Q: Which surface of the target does this binder cover? The target is LptA, a lipopolysaccharide export protein from Rheinheimera, and the design is a 74-residue minibinder.

Target: MINKTLWALLFSLCAFTAHAQNKDFAEPVSVNSDNFDGSVKEKKLIYIGNVVVKQGSLLIKADRLEVDSSAGRGKEVFTAFGSPAVYSQLLDADKPIQAMANEIKYDVSSRVLTLTGKAEINQSGSLVKSEKIQYDLEKQKLNAESGKDTERVTTIFTPEKK

Starting binder: SLNNIDFTEEELKKVTKHFMNEYYPDEGVTDEEKEKVYEQLKSGSDTYKFTDPSLFTIFALLKQYAKEVKEANQ

Predicted structure:
């Protein structure tokens, strides 16, 4: 409930009124990297080395970012790789969120965020750790899976006040 | 941030039009959006000024296309 509710609030705000209210999405997207390689024929972009993606307080740091636009406008897939790749953002007011994994993938059309490889999501002391975390923004559903020879799924809920 | 595209304004317009017709022929990109992408290319800026990730991607591909066209003509 707790991490799921906060994820739903964050992504619902982005897909809903947060686009108008959350200042980050009114800011330009920027990407900086050491190197860039693009394939116009394949409609793919590759950013390599010290990759920093920003939009307002939204921040992604990675070793590599791939953008696949071959499925067409509005169906882009963004994949960040690192050891770990790190995502952070300030939600409404002062509520930070941070996530990390070896791979962070965002599918624009399905609104599914997928973290793979020692994945962690932390918000306000609530932590989910697993090999793979998948969050469906439309259904507000989080799934976590263990991987072979890796850490077990760890979910820490902040108890509801009784 | 080395974004030196040595095109005249007319060449940039033609390159932008050819790119859009070849890779975005459907009605998914409006004339106003094509103009925004062209103006960003003309500005020569190293940074993207788009809030829309689709326009960010289209512009980045257009930059690469323009670079490939220039290299093919040399």
């Amino acid at each position: 409930m707790i991490n799921k509710t906060l994820w739903a609030l964050l992504f619902s705000l982005c897909a809903f009124t947060a686009h108008a209210q959350n200042k980050d999405f009114a800011e330009p997207v920027s990407v900086n990297s050491d190197n860039f390689d693009g394939s116009v024929k394949e409609k793919k972009l590759i950013y390599i080395g010290n990759v920093v993606v920003k939009q307002g307080s939204l921040l992604i740091k990675a070793d590599r970012l791939e953008v696949d636009s071959s499925a067409g406008r509005g169906k882009e897939v963004f994949t960040a790789f690192g050891s770990p790749a790190v995502y952070s953002q300030l939600l409404d007011a002062d509520k930070p969120i941070q996530a990390m994994a070896n791979e962070i993938k965002y599918d624009v059309s399905s609104r599914v965020l997928t973290l793979t490889g020692k994945a962690e999501i932390n918000q306000s002391g609530s932590l989910v750790k697993s090999e793979k975390i998948q969050y469906d923004l439309e259904k507000q559903k989080l799934n976590a899976e263990s991987g072979k020879d890796t850490e077990r799924v760890t979910t820490i809920f902040t108890p509801e006040k009784k | 941030s080395l974004n030196n595209i040595d095109f005249t304004e007319e060449e940039l317009k033609k390159v932008t039009k050819h790119f859009m017709n070849e890779y975005y022929p459907d009605e998914g990109v409006t004339d106003e959006e094509k103009e925004k992408v062209y103006e960003q290319l003309k500005s020569g800026s190293d940074t993207y000024k788009f809030t829309d990730p689709s326009l960010f991607t289209i512009f980045a591909l257009l930059k690469q296309y323009a670079k490939e066209v220039k290299e093919a003509n040399q």

A: It covers several strands, their neighbouring loops and a little helix. There the target presents hydrophobic side chains, including Val29, Val31, Val40, Leu45 and Phe78, along with the charged Lys43, Arg73 and Glu76. All the structures and binding effects discussed here are computed, not measured.

Q: How would you characterise the binder edits D52Q+L61Y? Asp52 forms a salt bridge with target Arg73, and Leu61 rests against target Lys43 and Leu45.

A: Very unfavourable: predicted binding suffers greatly, and the starting design remains the incumbent, the best so far. No reliable bound arrangement emerges. Losing the charge or crowding the interface with tyrosine could be responsible.

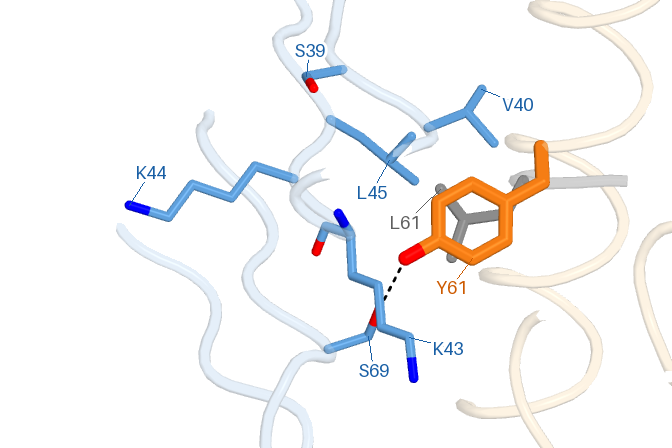
L61Y, with the old side chain gray, the new one orange, and target residues including Lys43 and Leu45 blue. Throughout, dashed lines are the polar contacts of just the one model drawn; the discussion ignores those that don't recur across predictions.

Q: Suppose Y48F were introduced, where the loop residue Tyr48 only grazes target Pro28 and Val29. What would happen?

A: Probably little change in predicted binding, so the incumbent stays. Phenylalanine grazes the same pair, suggesting that the hydroxyl adds little.

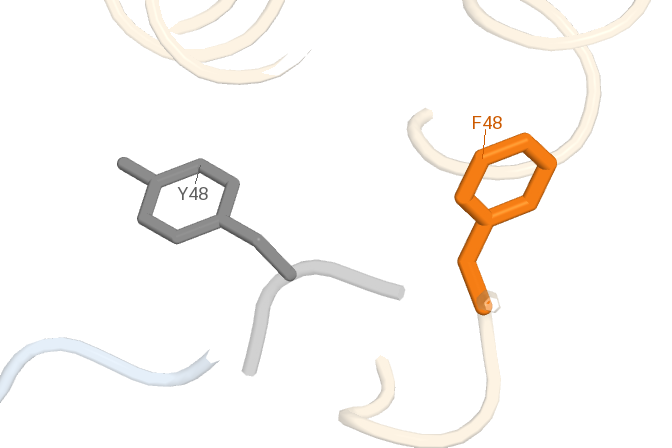
Y48F, with the old binder laid onto the new pose and no target residue close enough to draw.

Q: Y48P+A60M changes that tyrosine along with Ala60, which meets target Leu45 from helix 3. True or false: this variant binds less tightly than the incumbent.

A: False; it is predicted to bind more tightly, and becomes the incumbent. Met60 keeps Leu45 and also reaches target Phe36, while Pro48 still only brushes the target. The longer side chain may fill hydrophobic space and proline may stiffen the loop, but this comparison cannot divide the credit.

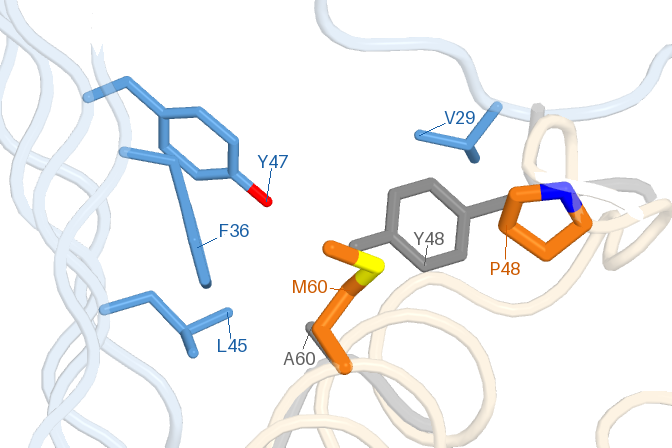
Y48P+A60M beside target Val29, Phe36, Leu45 and Tyr47.

Q: What is the effect of Q64I? Gln64, in helix 3, lies against target Gly38 and Val40.

A: Favourable: modelled binding improves, and the edit joins the incumbent. Ile64 keeps both contacts and adds target Phe36, and binder Glu27 gains a hydrogen bond to the backbone of target Arg73. A hydrophobic side chain probably suits this nonpolar patch better than an amide does.

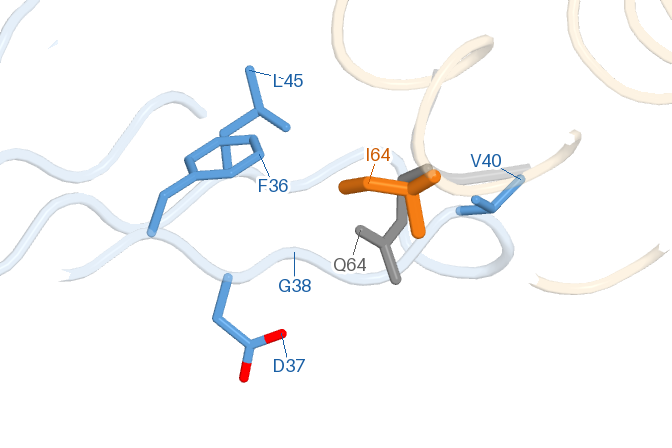
Q64I beside target Phe36, Gly38 and Val40.

Q: Suppose helix 3 carried F56L+T57V. Phe56 covers target Val29 and Val31, and Thr57 touches target Val67. What would follow?

A: Little change is expected, and neither edit is kept. Leu56 loses Val31, Val57 adds target Leu45, and binder Pro53 leaves target Phe78. The hydrogen bond from binder Tyr24 to target Ser69 also goes. Gains and losses may offset each other.

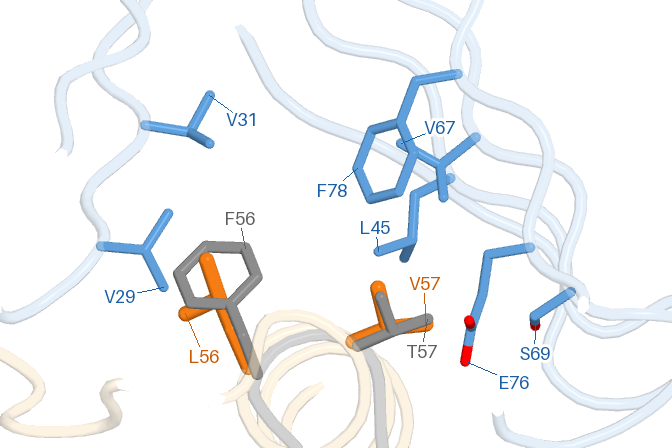
F56L+T57V near target Val29, Val31, Leu45 and Val67.

Q: The binder's own Val29, in a loop, leans on target Arg73. Is it true that V29I weakens binding?

A: No; computed binding is roughly equal, and valine stays. Isoleucine makes only glancing contact with Arg73, so close packing here may matter little.

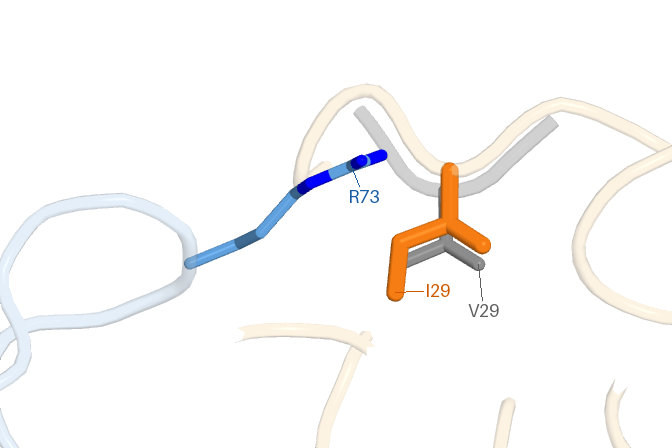
Binder V29I beside target Arg73.

Q: Characterise D52E+L61M, which alters the aspartate paired with target Arg73 and the leucine against target Lys43 and Leu45.

A: Unfavourable: predicted binding suffers, and the pair is dropped. Glu52 keeps the salt bridge, and Met61 keeps both contacts while adding target Lys44, although binder Tyr24 loses its hydrogen bond. The contacts do not clearly explain the decline; longer, more flexible side chains may cost more to hold in place.

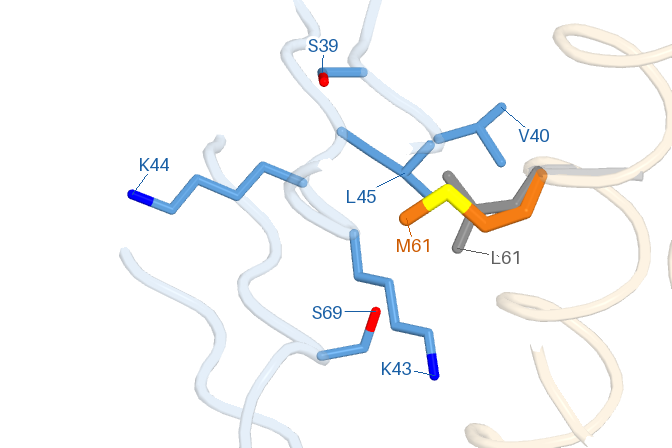
L61M beside target Lys43, Lys44 and Leu45.

Q: What would T8S+T57V do? Thr8 sits in a loop with no lasting target contact, while Thr57 meets target Val67.

A: Probably very little, by the predictions, so the incumbent stands. Ser8 also makes no lasting contact. Val57 adds target Leu45 and Phe78, perhaps balancing the loss of binder Tyr24's hydrogen bond.

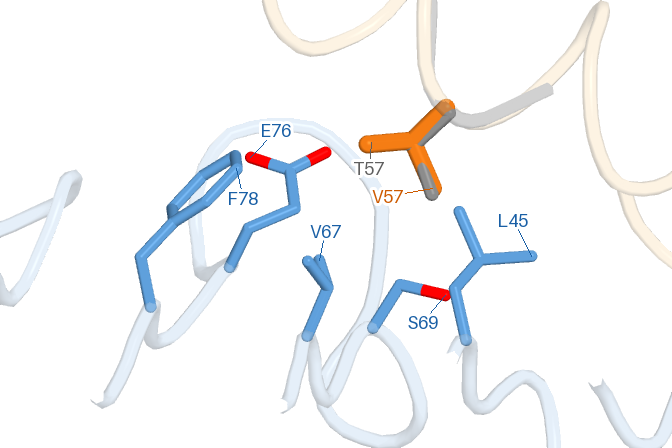
T57V among target Leu45, Val67 and Phe78.

Q: True or false: T57V alone, at that same contact with target Val67, loosens binding.

A: False; modelled binding is about equal, and threonine stays. Valine touches target Leu45 and Val67, and binder Tyr24 again loses its bond. Swapping a hydroxyl for a methyl preserves the shape, which may be what counts here.

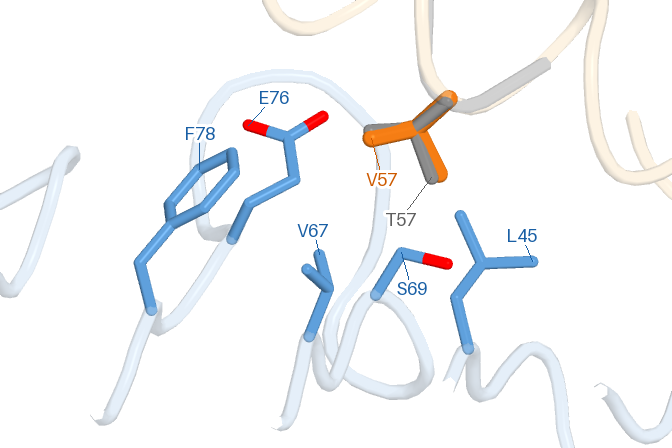
T57V beside target Leu45, Val67 and Ser69.

Q: How does P48F affect binding? Pro48 only skims target Pro28 and Val29.

A: Unfavourably: predicted binding weakens, so proline is retained. Phe48 has no stable target contact, and binder Tyr24's bond goes, as it also does in neutral variants. Since tyrosine and phenylalanine fare alike here, proline plausibly helps by restraining the loop, near where binder Phe50 makes a backbone hydrogen bond with target Val29.

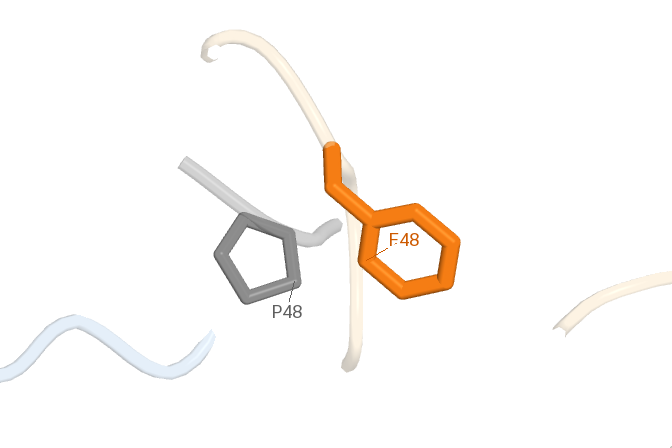
P48F, with no target residue near enough to be drawn.

Q: Suppose F7M+T57V were introduced. Phe7 is a loop residue without a steady target partner, and Thr57 rests on target Val67.

A: Expected binding hardly moves, and the incumbent stays. Met7 finds no partner either, while Val57 adds target Leu45 and Phe78. Binder Leu2, Tyr23 and Leu55 gain packing against target Phe36, Lys43 and Arg73, respectively. However, binder Tyr24 loses its bond and binder Glu27 its salt bridge to Lys43, possibly cancelling those gains.

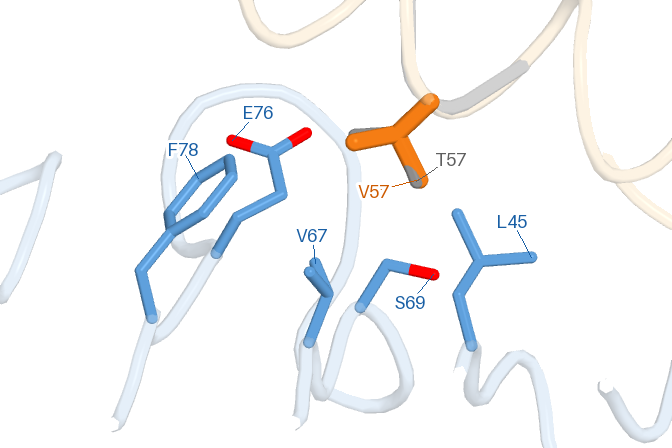
T57V near target Leu45, Val67 and Phe78.

Q: H18D+T57V pairs the same edit beside target Val67 with one at His18, which has no persistent target contact from helix 1. True or false: binding is weaker.

A: False; it is computed to be much the same, and neither edit carries forward. Val57 touches just Val67, and binder Tyr24's bond is lost. Asp18 does not engage the target, which probably explains why its charge is tolerated.

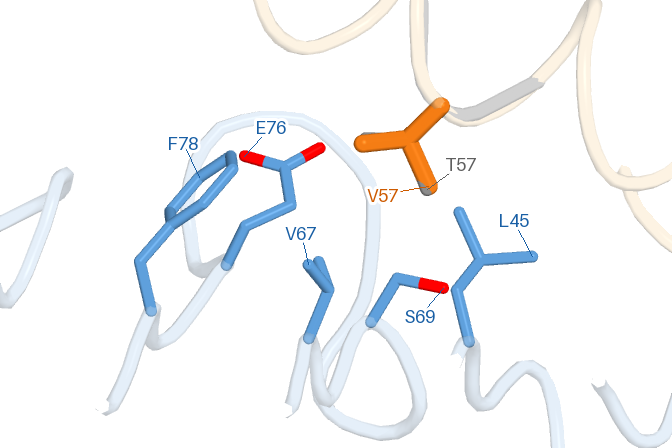
T57V with target Val67, Ser69 and Glu76.

Q: Characterise K49L+L55M. Lys49, in a loop, lightly touches target Pro28, and Leu55, in helix 3, brushes target Arg73.

A: Neutral: predicted binding is essentially unaltered, as is the incumbent. Both new side chains settle more closely on those partners, but binder Ser54 stops packing against Arg73. Contact seems to be redistributed without a net benefit.

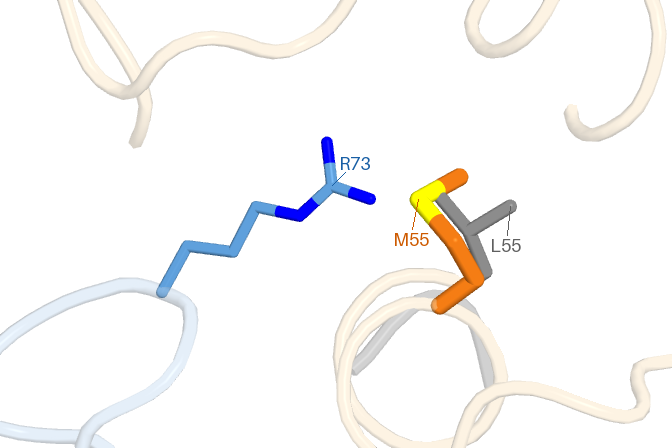
L55M beside target Arg73.

Q: What would happen with Y24E+T57L? The loop residue Tyr24 lies along target Lys43 and hydrogen-bonds to target Ser69, while Thr57 contacts target Val67.

A: Binding is predicted to weaken sharply, so the variant is set aside. Glu24 scarcely reaches Lys43, and Leu57 touches target Val67 and Glu76. Binder Glu27 loses its links to target Lys43 and Arg73, and binder Pro53 leaves target Phe78. Removing the ring may unsettle the loop, though leucine could share the blame.

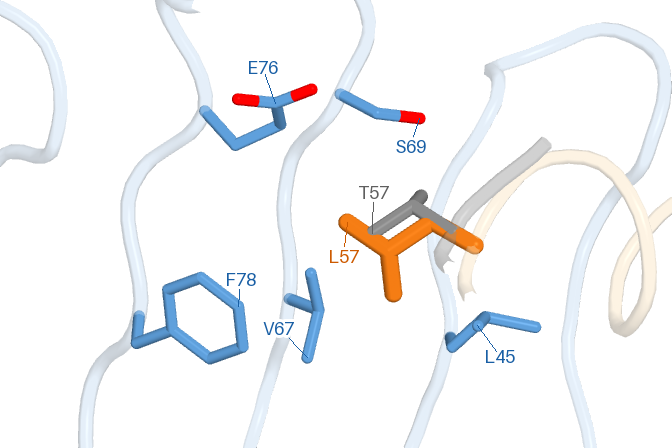
T57L near target Val67, Glu76 and Phe78.

Q: Glu33, in helix 2, forms a salt bridge with target Arg73, and Leu61 sits against target Lys43 and Leu45. True or false: E33Q+L61S binds less tightly than the incumbent.

A: True, far less tightly in the prediction, and it is not kept. Gln33 only grazes Arg73, and Ser61 barely reaches target Val40 and Leu45. Binder Tyr23 gains target Lys41, while binder Tyr24 loses its bond. The missing charge pair, the missing hydrophobic packing or both could account for the drop.

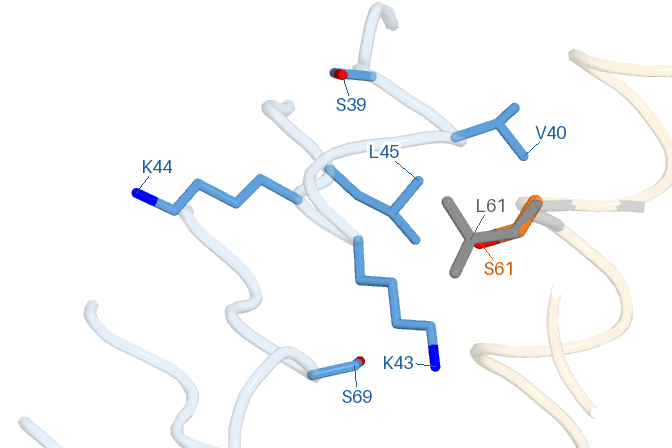
L61S near target Val40, Lys43 and Leu45.

Q: How would you describe Y24R, replacing the tyrosine that meets target Lys43 and Ser69?

A: Unfavourable: modelled binding suffers, and tyrosine stays. Arg24 trades those contacts for a salt bridge with target Glu76, and binder Glu27 loses its bridge to Lys43. With variants of either charge faring poorly, the ring's packing along the lysine is probably what this position needs.

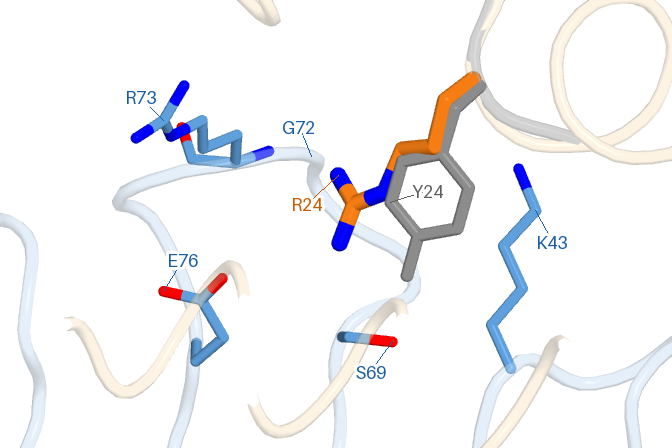
Y24R among target Lys43, Ser69, Arg73 and Glu76.

Q: Suppose T57I replaced the threonine resting on target Val67. What then?

A: Probably little change in computed binding, so the incumbent holds. Ile57 reaches target Leu45, Val67, Glu76 and Phe78. Meanwhile, binder Pro53 leaves Phe78, and binder Tyr24 and Ser54 lose hydrogen bonds to target Ser69 and Gly74, respectively. The extra bulk may gain contact at its neighbours' expense.

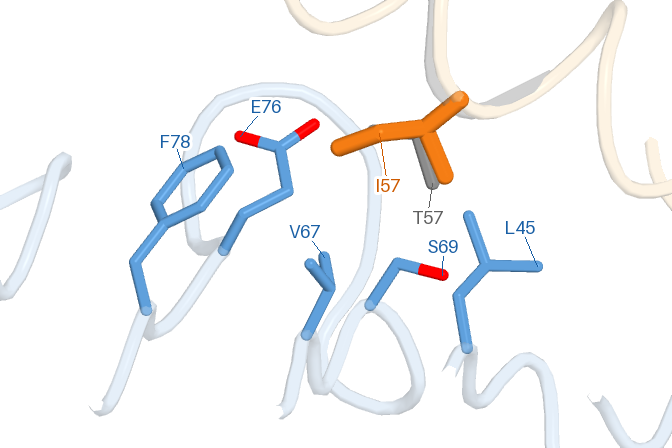
T57I among target Leu45, Val67, Glu76 and Phe78.

Q: True or false: L61D, replacing the leucine against target Lys43 and Leu45, makes binding less tight.

A: True; predicted binding is far weaker, and leucine stays. Asp61 only skims target Val40, Leu45 and Ser69, and binder Tyr24's bond goes. No salt bridge to Lys43 appears. The site seems to need hydrophobic packing that a short, charged side chain cannot supply.

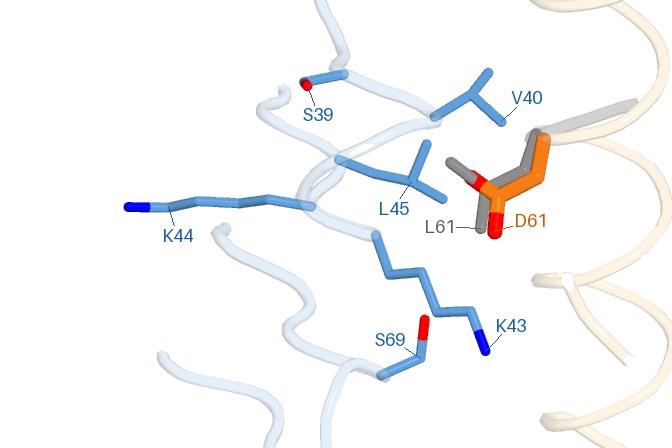
L61D near target Val40, Lys43, Leu45 and Ser69.

Q: Which design comes out best overall?

A: The one carrying Y48P+A60M+Q64I. It is predicted to bind better than the start, with a confidently modelled interface.

Final binder: SLNNIDFTEEELKKVTKHFMNEYYPDEGVTDEEKEKVYEQLKSGSDTPKFTDPSLFTIFMLLKIYAKEVKEANQ

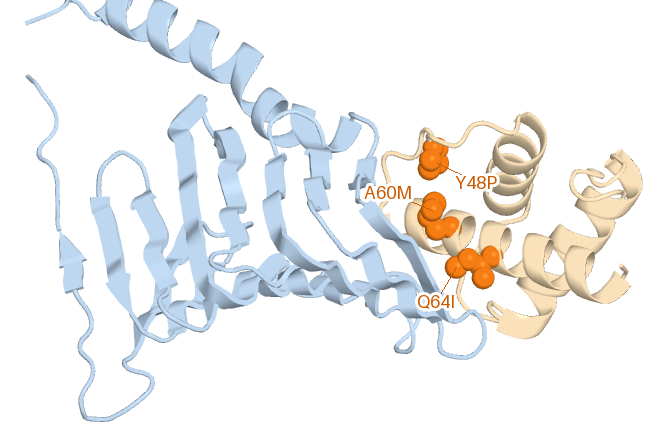
The final complex, with the target pale blue, the binder pale orange, and the Y48P+A60M+Q64I side chains as orange spheres.

Q: So what does this target want from a binder?

A: The predictions favour a hydrophobic face on helix 3, with Met60, Leu61 and Ile64 covering target Phe36, Val40 and Leu45. Single edits support Leu61 and Ile64, whereas Met60's benefit is never isolated. Binder Phe19, Tyr23 and Tyr65 also gather around target Val40.

In the binder's loops, they favour proline at 48 and tyrosine at 24. Acidic side chains complete the modelled interface: binder Glu27 pairs with target Lys43, and binder Glu33 and Asp52 with target Arg73, although their separate contributions are uncertain.

They argue against charge at binder positions 24 and 61, and against phenylalanine in place of Pro48; every variant that replaces Leu61 fares worse. Binder position 57 accepts threonine, valine or isoleucine about equally, a reminder that added contacts may bring no predicted gain when others are lost nearby.